# Side-chain changes in a minibinder against a Silvanigrellales thioesterase

The target was a thioesterase from Silvanigrellales.

Target sequence: MNNLLNKIVIDIKWTDLDAYNHLNNSKFFDFMTEARAKYFWEFALESPIQLILHECNILFKKQYRYPNSIILEQYIENKEAASFELKYIFKSSINDDIHAEAKVKMVTFDAEKNRVCRIPKELLSLLEMKN

Starting binder sequence: MRVKSMREAFKLAIEIAFAEKGIPASRFKSFLIIRFLDGSRRIVARVKFNNDPDPVDIEFKLN

Folding the sequences together gives this model.
Amino acid sequence: MNNLLNKIVIDIKWTDLDAYNHLNNSKFFDFMTEARAKYFWEFALESPIQLILHECNILFKKQYRYPNSIILEQYIENKEAASFELKYIFKSSINDDIHAEAKVKMVTFDAEKNRVCRIPKELLSLLEMKN
Amino acid sequence: MRVKSMREAFKLAIEIAFAEKGIPASRFKSFLIIRFLDGSRRIVARVKFNNDPDPVDIEFKLN
């Protein structure tokens, strides 16, 4: 129910547009990366355990045009021993329309041992769903 | 096709799919599924456009 991790607001820049005055499709990947960075940055900097992007699914519903801002919501949905799934909702700041929905699967990787590893406790607490 | 990252595969899959179908950006109503396949350095992508029964499937090899 209450599995929202964070929400970020991204002002669309003129340089984010393609030749047709629409948000460049590759920017959705970059914005999801930003949402993860803003939530997980401390873990990423302090831990030897890496978060590896294993799978990305996105459904594009509507184009963004300039001017607009993106309201990007990031949710935790599933956890397994060594992986977890995040859901993204891309909304318009103007009218709350949903422009895209995405899911990614992240895998925890021990770079020192060069292998997939269990989600460490400090990361698990960041992924904890509310009751 | 060789790529350095999931990001590069994401970008190229969309570009290749638009080029293959001859679809201008103004007809953007589509979905993209991009996945790493287990057990290797392969990335597969599927791009499906609304009202087109035939997806574009692309394979990449991660450097």

All structures and binding effects described here were inferred by computation, not measured.

## The helix and the pairing strand

The first trial, F18E, replaced a binder helix residue that only grazed target Asn25. Computed binding went up, and the variant became the parent, the running best on which further changes were made. Glu18 had no stable target contact, but binder Pro24 now met target Tyr20, and binder Lys29 took over from Ser30 in pairing with the backbone of target Phe60. The benefit may have come indirectly, through this shift in strand alignment.

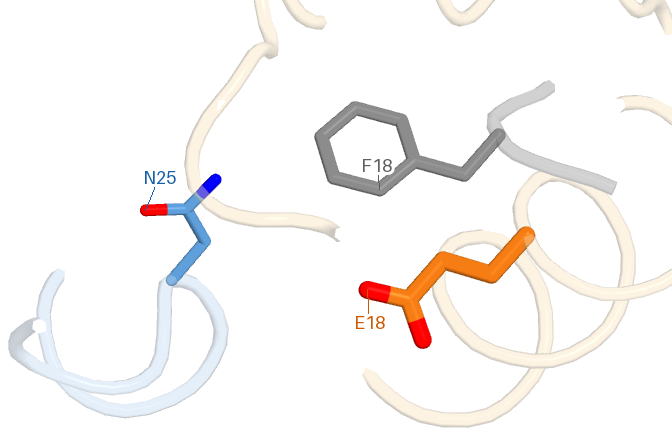
F18E near target Asn25, with the old side chain gray, the new one orange and target residues blue. The close-ups each come from a single predicted structure, whose polar contacts are dashed; the text goes by what most predictions agree on, which may be fewer bonds.

I33M changed a strand residue that lay against target Cys56 and shared a backbone hydrogen bond with it. The change was predicted to improve binding and was carried forward. Met33 kept the bond and reached target Phe29, suggesting that a longer, flexible hydrophobic side chain suited the space beside that ring.

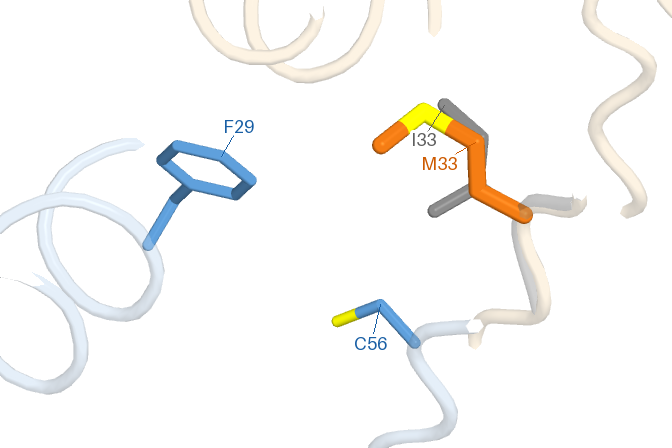
I33M with target Phe29 and Cys56.

The next trial combined F31I and N50Y. Binder Phe31 bonded to the backbone of target Ile58 and rested on target Phe60, while binder Asn50, in a loop, had no lasting contact. The predicted effect was strongly negative, and the parent stayed. No reliable bound arrangement emerged, and this trial alone could not separate the changes.

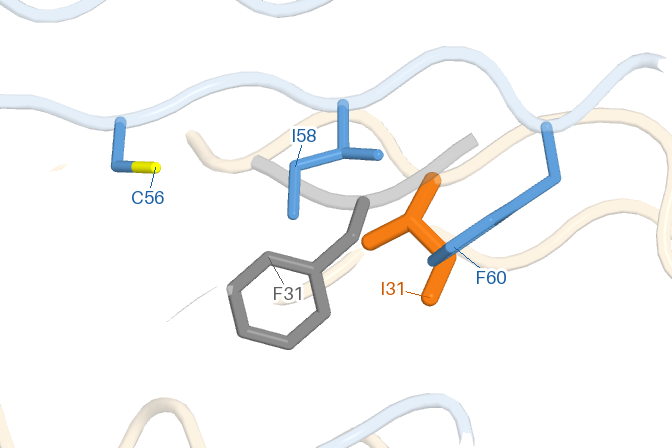
F31I with target Cys56, Ile58 and Phe60.

F31I was then made alone, removing the same ring from beside target Phe60. Computed binding fell sharply, and the variant was dropped. Binder Ile31 touched target Leu59 in place of Ile58 and Phe60, so in this parent the change appeared sufficient to disturb strand pairing.

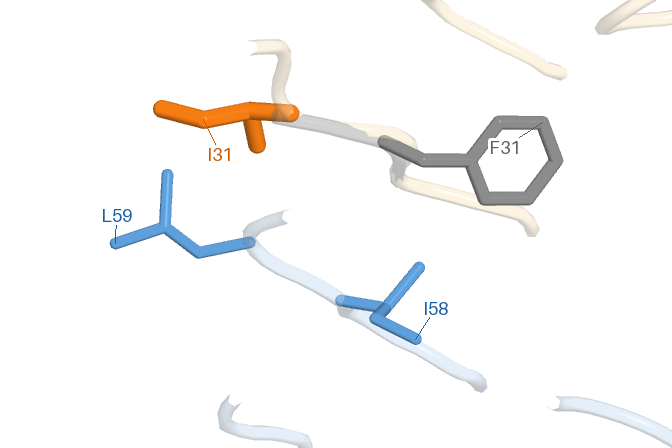
F31I with target Ile58 and Leu59, the old binder superimposed on the new pose.

R7L and A25H came together. In the binder helix, Arg7 touched target Phe29 and formed a salt bridge with Asp30; in the binder loop, Ala25 made a backbone hydrogen bond to target Asn25. The pair underperformed in silico and was not kept. Leu7 contacted target Phe29 and Asp30, while His25 bonded to target Asp18 and leaned on Tyr20. Losing the charge pair may have outweighed these contacts, although neither change was isolated.

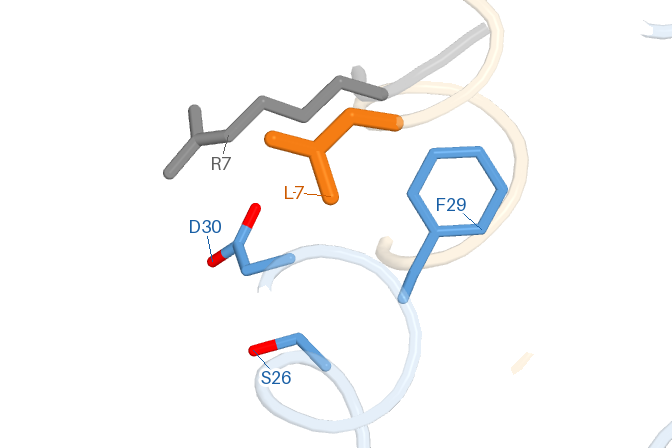
R7L with target Ser26, Phe29 and Asp30.

R35F altered a binder strand residue that touched target Ile52 and held His54 through backbone hydrogen bonds. Computed binding hardly moved, so the parent stood. Phe35 preserved these contacts, probably because the bonds did not involve its side chain.

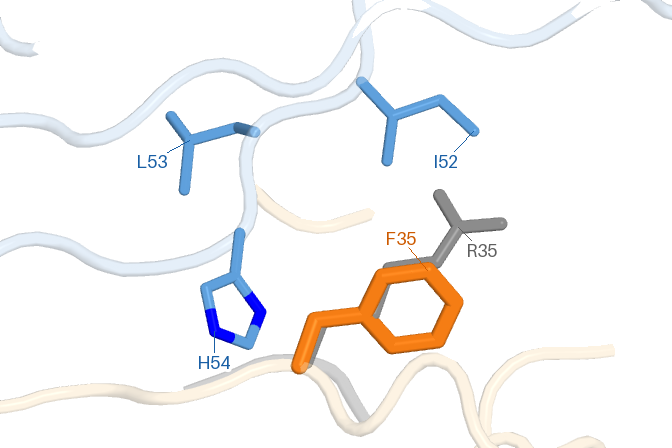
R35F with target Ile52, Leu53 and His54.

## The hydrophobic surface around target Phe29, Ile58 and Phe60

F10S was paired with F31I. Binder Phe10 sat against target Ser26, Phe29 and Ile58, and binder Phe31 engaged target Ile58 and Phe60. The combination was predicted to be severely damaging and was discarded. The binder could not be placed with confidence. A small polar serine would cover this surface poorly, but F31I alone had already caused a large predicted loss.

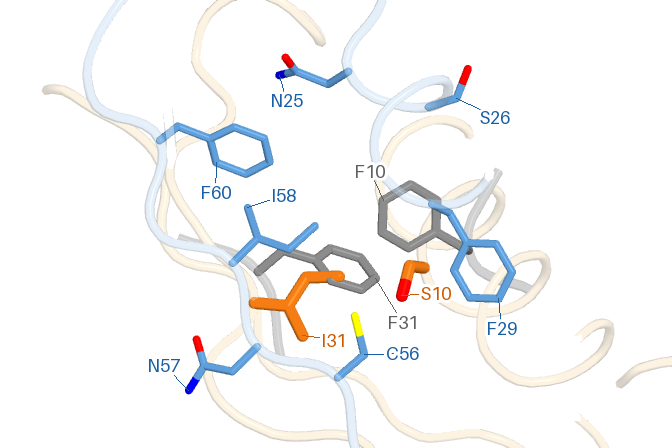
F31I and F10S laid onto the earlier design's pose, with target residues including Phe29, Ile58 and Phe60.

S30Y enlarged a strand residue that only brushed target Ile58, Leu59 and Phe60. The predicted effect was neutral, and the parent was retained. Tyr30 contacted and hydrogen-bonded to target Asn25 and Phe60, but binder Ala25, Phe28 and Lys29 lost their contacts with those residues. The gains and losses seemed to cancel.

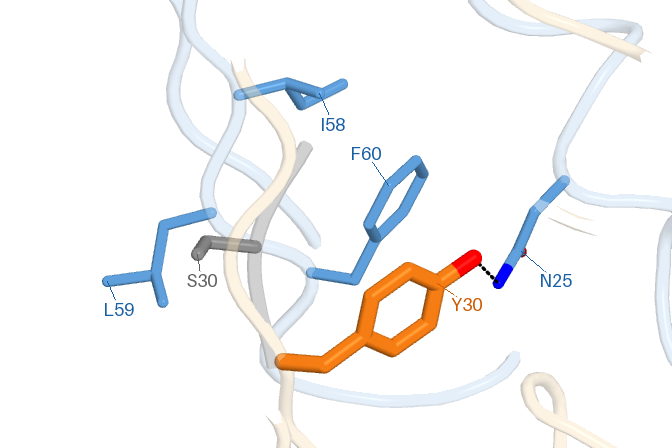
S30Y with target Asn25, Ile58, Leu59 and Phe60.

F10A and L37A shortened two binder side chains: Phe10, which touched target Ser26, Phe29 and Ile58, and the loop residue Leu37, which touched target His54 and Val107. Computed binding went down, and neither change was kept. Ala10 reached only target Phe29, Ala37 had no stable contact, and the binder shifted position. Reduced hydrophobic packing was a likely cause, though each site's share was unknown.

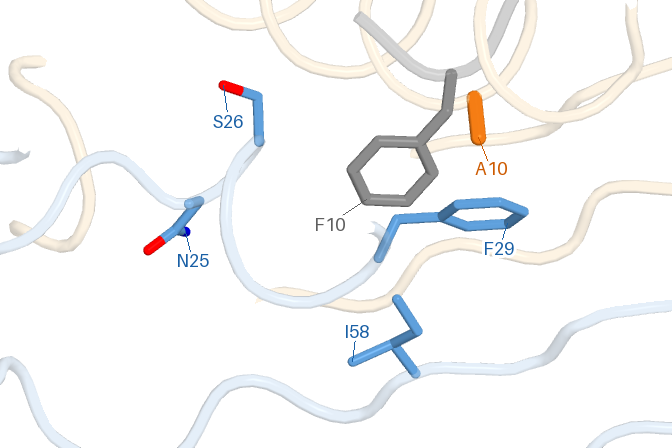
F10A with target Asn25, Ser26, Phe29 and Ile58.

F28I and F31I replaced two binder rings that both lay on target Phe60, one from the loop and one from the strand. The variant outperformed the parent in silico and replaced it. Both isoleucines contacted target Phe60, and Ile31 kept the backbone bond to target Ile58. Binder Met6, Ile14 and Ser26 gained contacts with target Leu53, Ser26 and Gln63, respectively, while binder Ala25 lost its bond to target Asn25. Given the result for F31I alone, the positions appeared coupled: Ile31 may have fitted only when residue 28 was also smaller.

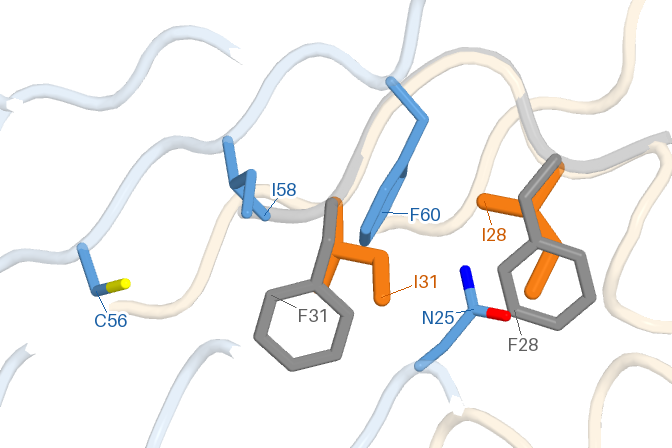
F31I and F28I with target Asn25, Cys56, Ile58 and Phe60.

S30F was made where binder Ser30 now touched target Leu59. It was predicted to impair binding greatly and was rejected. No dependable complex was obtained, so contacts could not explain the loss. Size alone seemed an insufficient reason, since tyrosine had been tolerated; the missing hydroxyl or the different parent may have mattered.

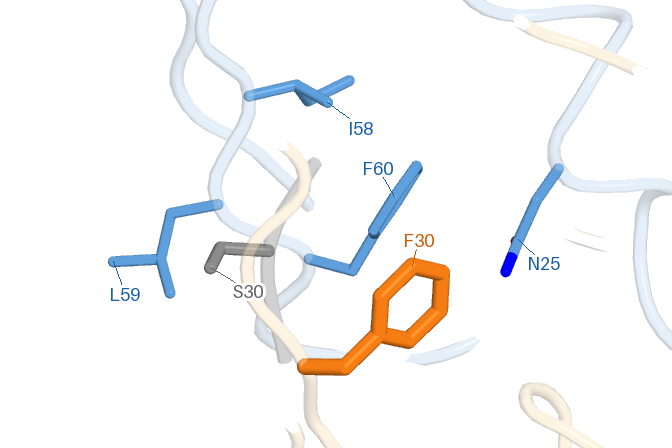
S30F with target Asn25, Ile58, Leu59 and Phe60.

## Along the strand and the helix face

R35K exchanged one positive side chain for another at the binder position beside target Ile52 and His54. The variant matched the parent in silico and was not adopted. Lys35 lost the contact with target Ile52 but kept the backbone bonds to His54, which were probably the more important interaction.

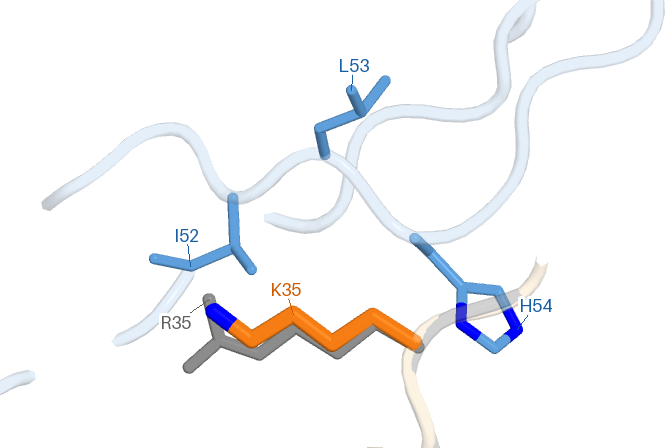
R35K with target Ile52, Leu53 and His54.

F10W and L32F enlarged binder Phe10, which touched target Ser26, Phe29 and Ile58, and binder Leu32, which touched target Glu55 and Asn57. Computed binding stayed level, leaving the parent in place. Both residues kept their partners, and Trp10 added a contact with target Cys56 and a hydrogen bond to the backbone of target Asn25. Binder Lys11 lost contact with target Ser26. The site apparently had room for a larger ring, without a net gain for the pair.

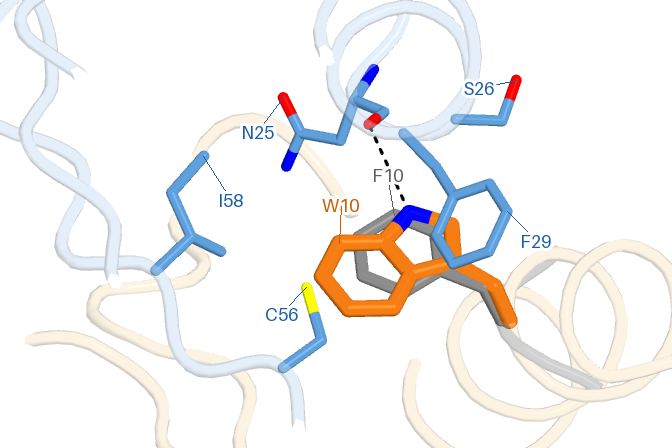
F10W with target Asn25, Ser26, Phe29, Cys56 and Ile58.

R7K changed the binder arginine that lay against target Phe29 and formed a salt bridge with Asp30. It was predicted to be tolerated but brought no advantage and was not kept. Lys7 maintained the ring contact and the salt bridge, consistent with a preference for positive charge rather than for arginine itself.

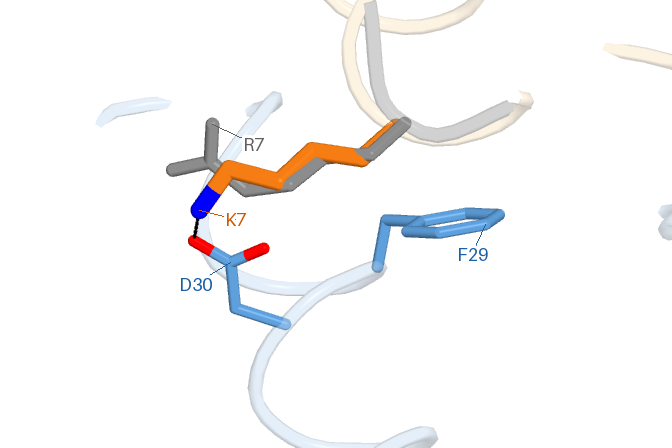
R7K with target Phe29 and Asp30.

R35L removed the charge from the binder residue next to target Ile52 and His54. The predicted effect was negligible, and arginine remained. Leu35 gave up target Ile52 and retained the backbone bonds to His54, again suggesting that the main chain did most of the work here.

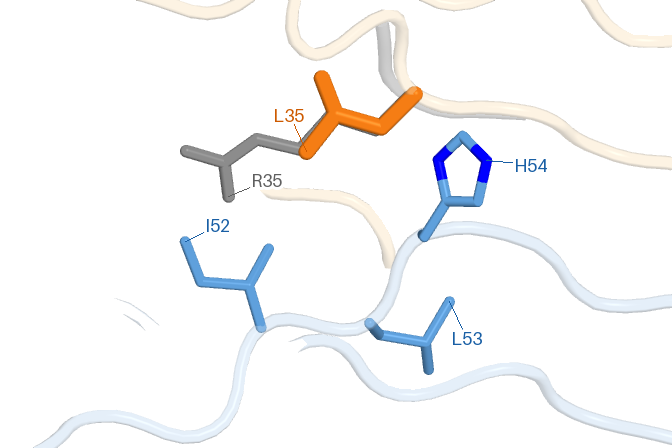
R35L with target Ile52, Leu53 and His54.

K29W placed a large ring on the binder residue whose backbone paired with target Phe60. Computed binding was essentially unchanged, and the parent stayed. Trp29 kept the pairing and touched target Leu59, while binder Ser30 lost that contact, so one interaction may simply have replaced another.

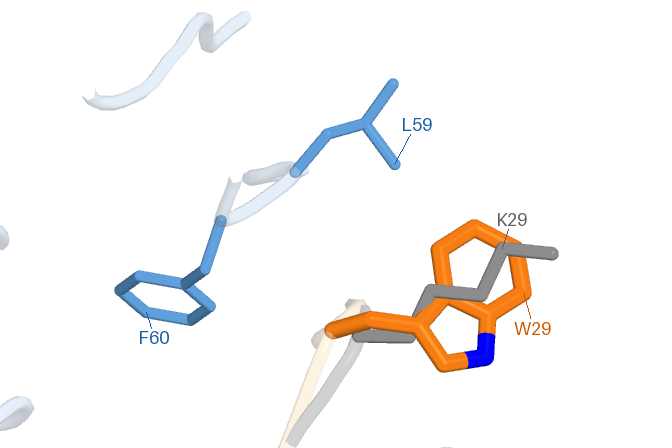
K29W with target Leu59 and Phe60.

F10L and I14L altered neighbouring turns of the binder helix. Phe10 touched target Ser26, Phe29 and Ile58, and binder Ile14 touched target Asn25 and Ser26. The variant performed much like the parent in silico and was set aside. The leucines kept all these contacts except that with target Ile58, although binder Met6 and Met33 drew away from target Phe29. Leucine at position 10 perhaps supplied enough hydrophobic bulk, at least alongside Leu14.

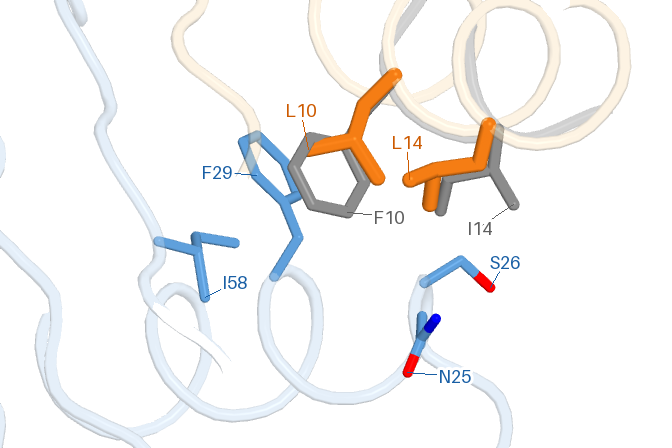
F10L and I14L with target Asn25, Ser26, Phe29 and Ile58.

L32E introduced a negative charge where binder Leu32 touched target Glu55 and Asn57. It made little difference to computed binding and was not carried forward. Glu32 contacted only target Asn57, and binder Met33 lost contact with target Phe29. Like charges may have kept Glu32 away from target Glu55, at little apparent cost.

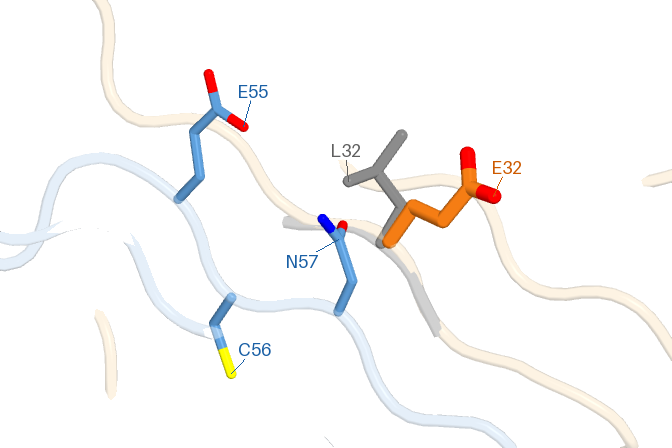
L32E with target Glu55, Cys56 and Asn57.

## The whole interface

The best design carried F18E, I33M, F28I and F31I. It was predicted to bind far better than the starting design, and its interface was modelled with confidence.

Final binder sequence: MRVKSMREAFKLAIEIAEAEKGIPASRIKSILMIRFLDGSRRIVARVKFNNDPDPVDIEFKLN

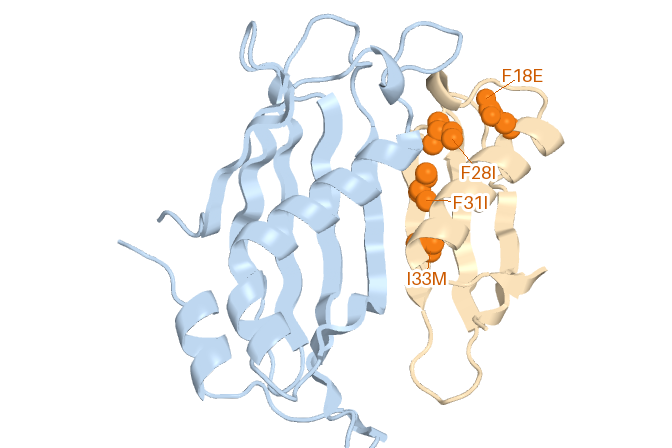
The final complex, with the target pale blue, the binder pale orange and side chains that differ from the start as orange spheres.

The predictions favored a binder strand whose residues 29, 31, 33 and 35 paired through the backbone with target Phe60, Ile58, Cys56 and His54. They preferred methionine at binder position 33, reaching target Phe29, and isoleucines at both 28 and 31 against target Phe60. Binder positions 29, 32 and 35 accepted every replacement tried.

On the binder helix, the predictions were consistent with arginine or lysine at 7, opposite target Asp30, and a sizeable hydrophobic side chain at 10, against target Phe29. At the peripheral position 18, they favored glutamate over phenylalanine. They argued against Ile31 while binder Phe28 remained, and against phenylalanine at 30. Less certainly, because those changes came in pairs, they also disfavored removing the charge at 7 or cutting positions 10 and 37 down to small side chains.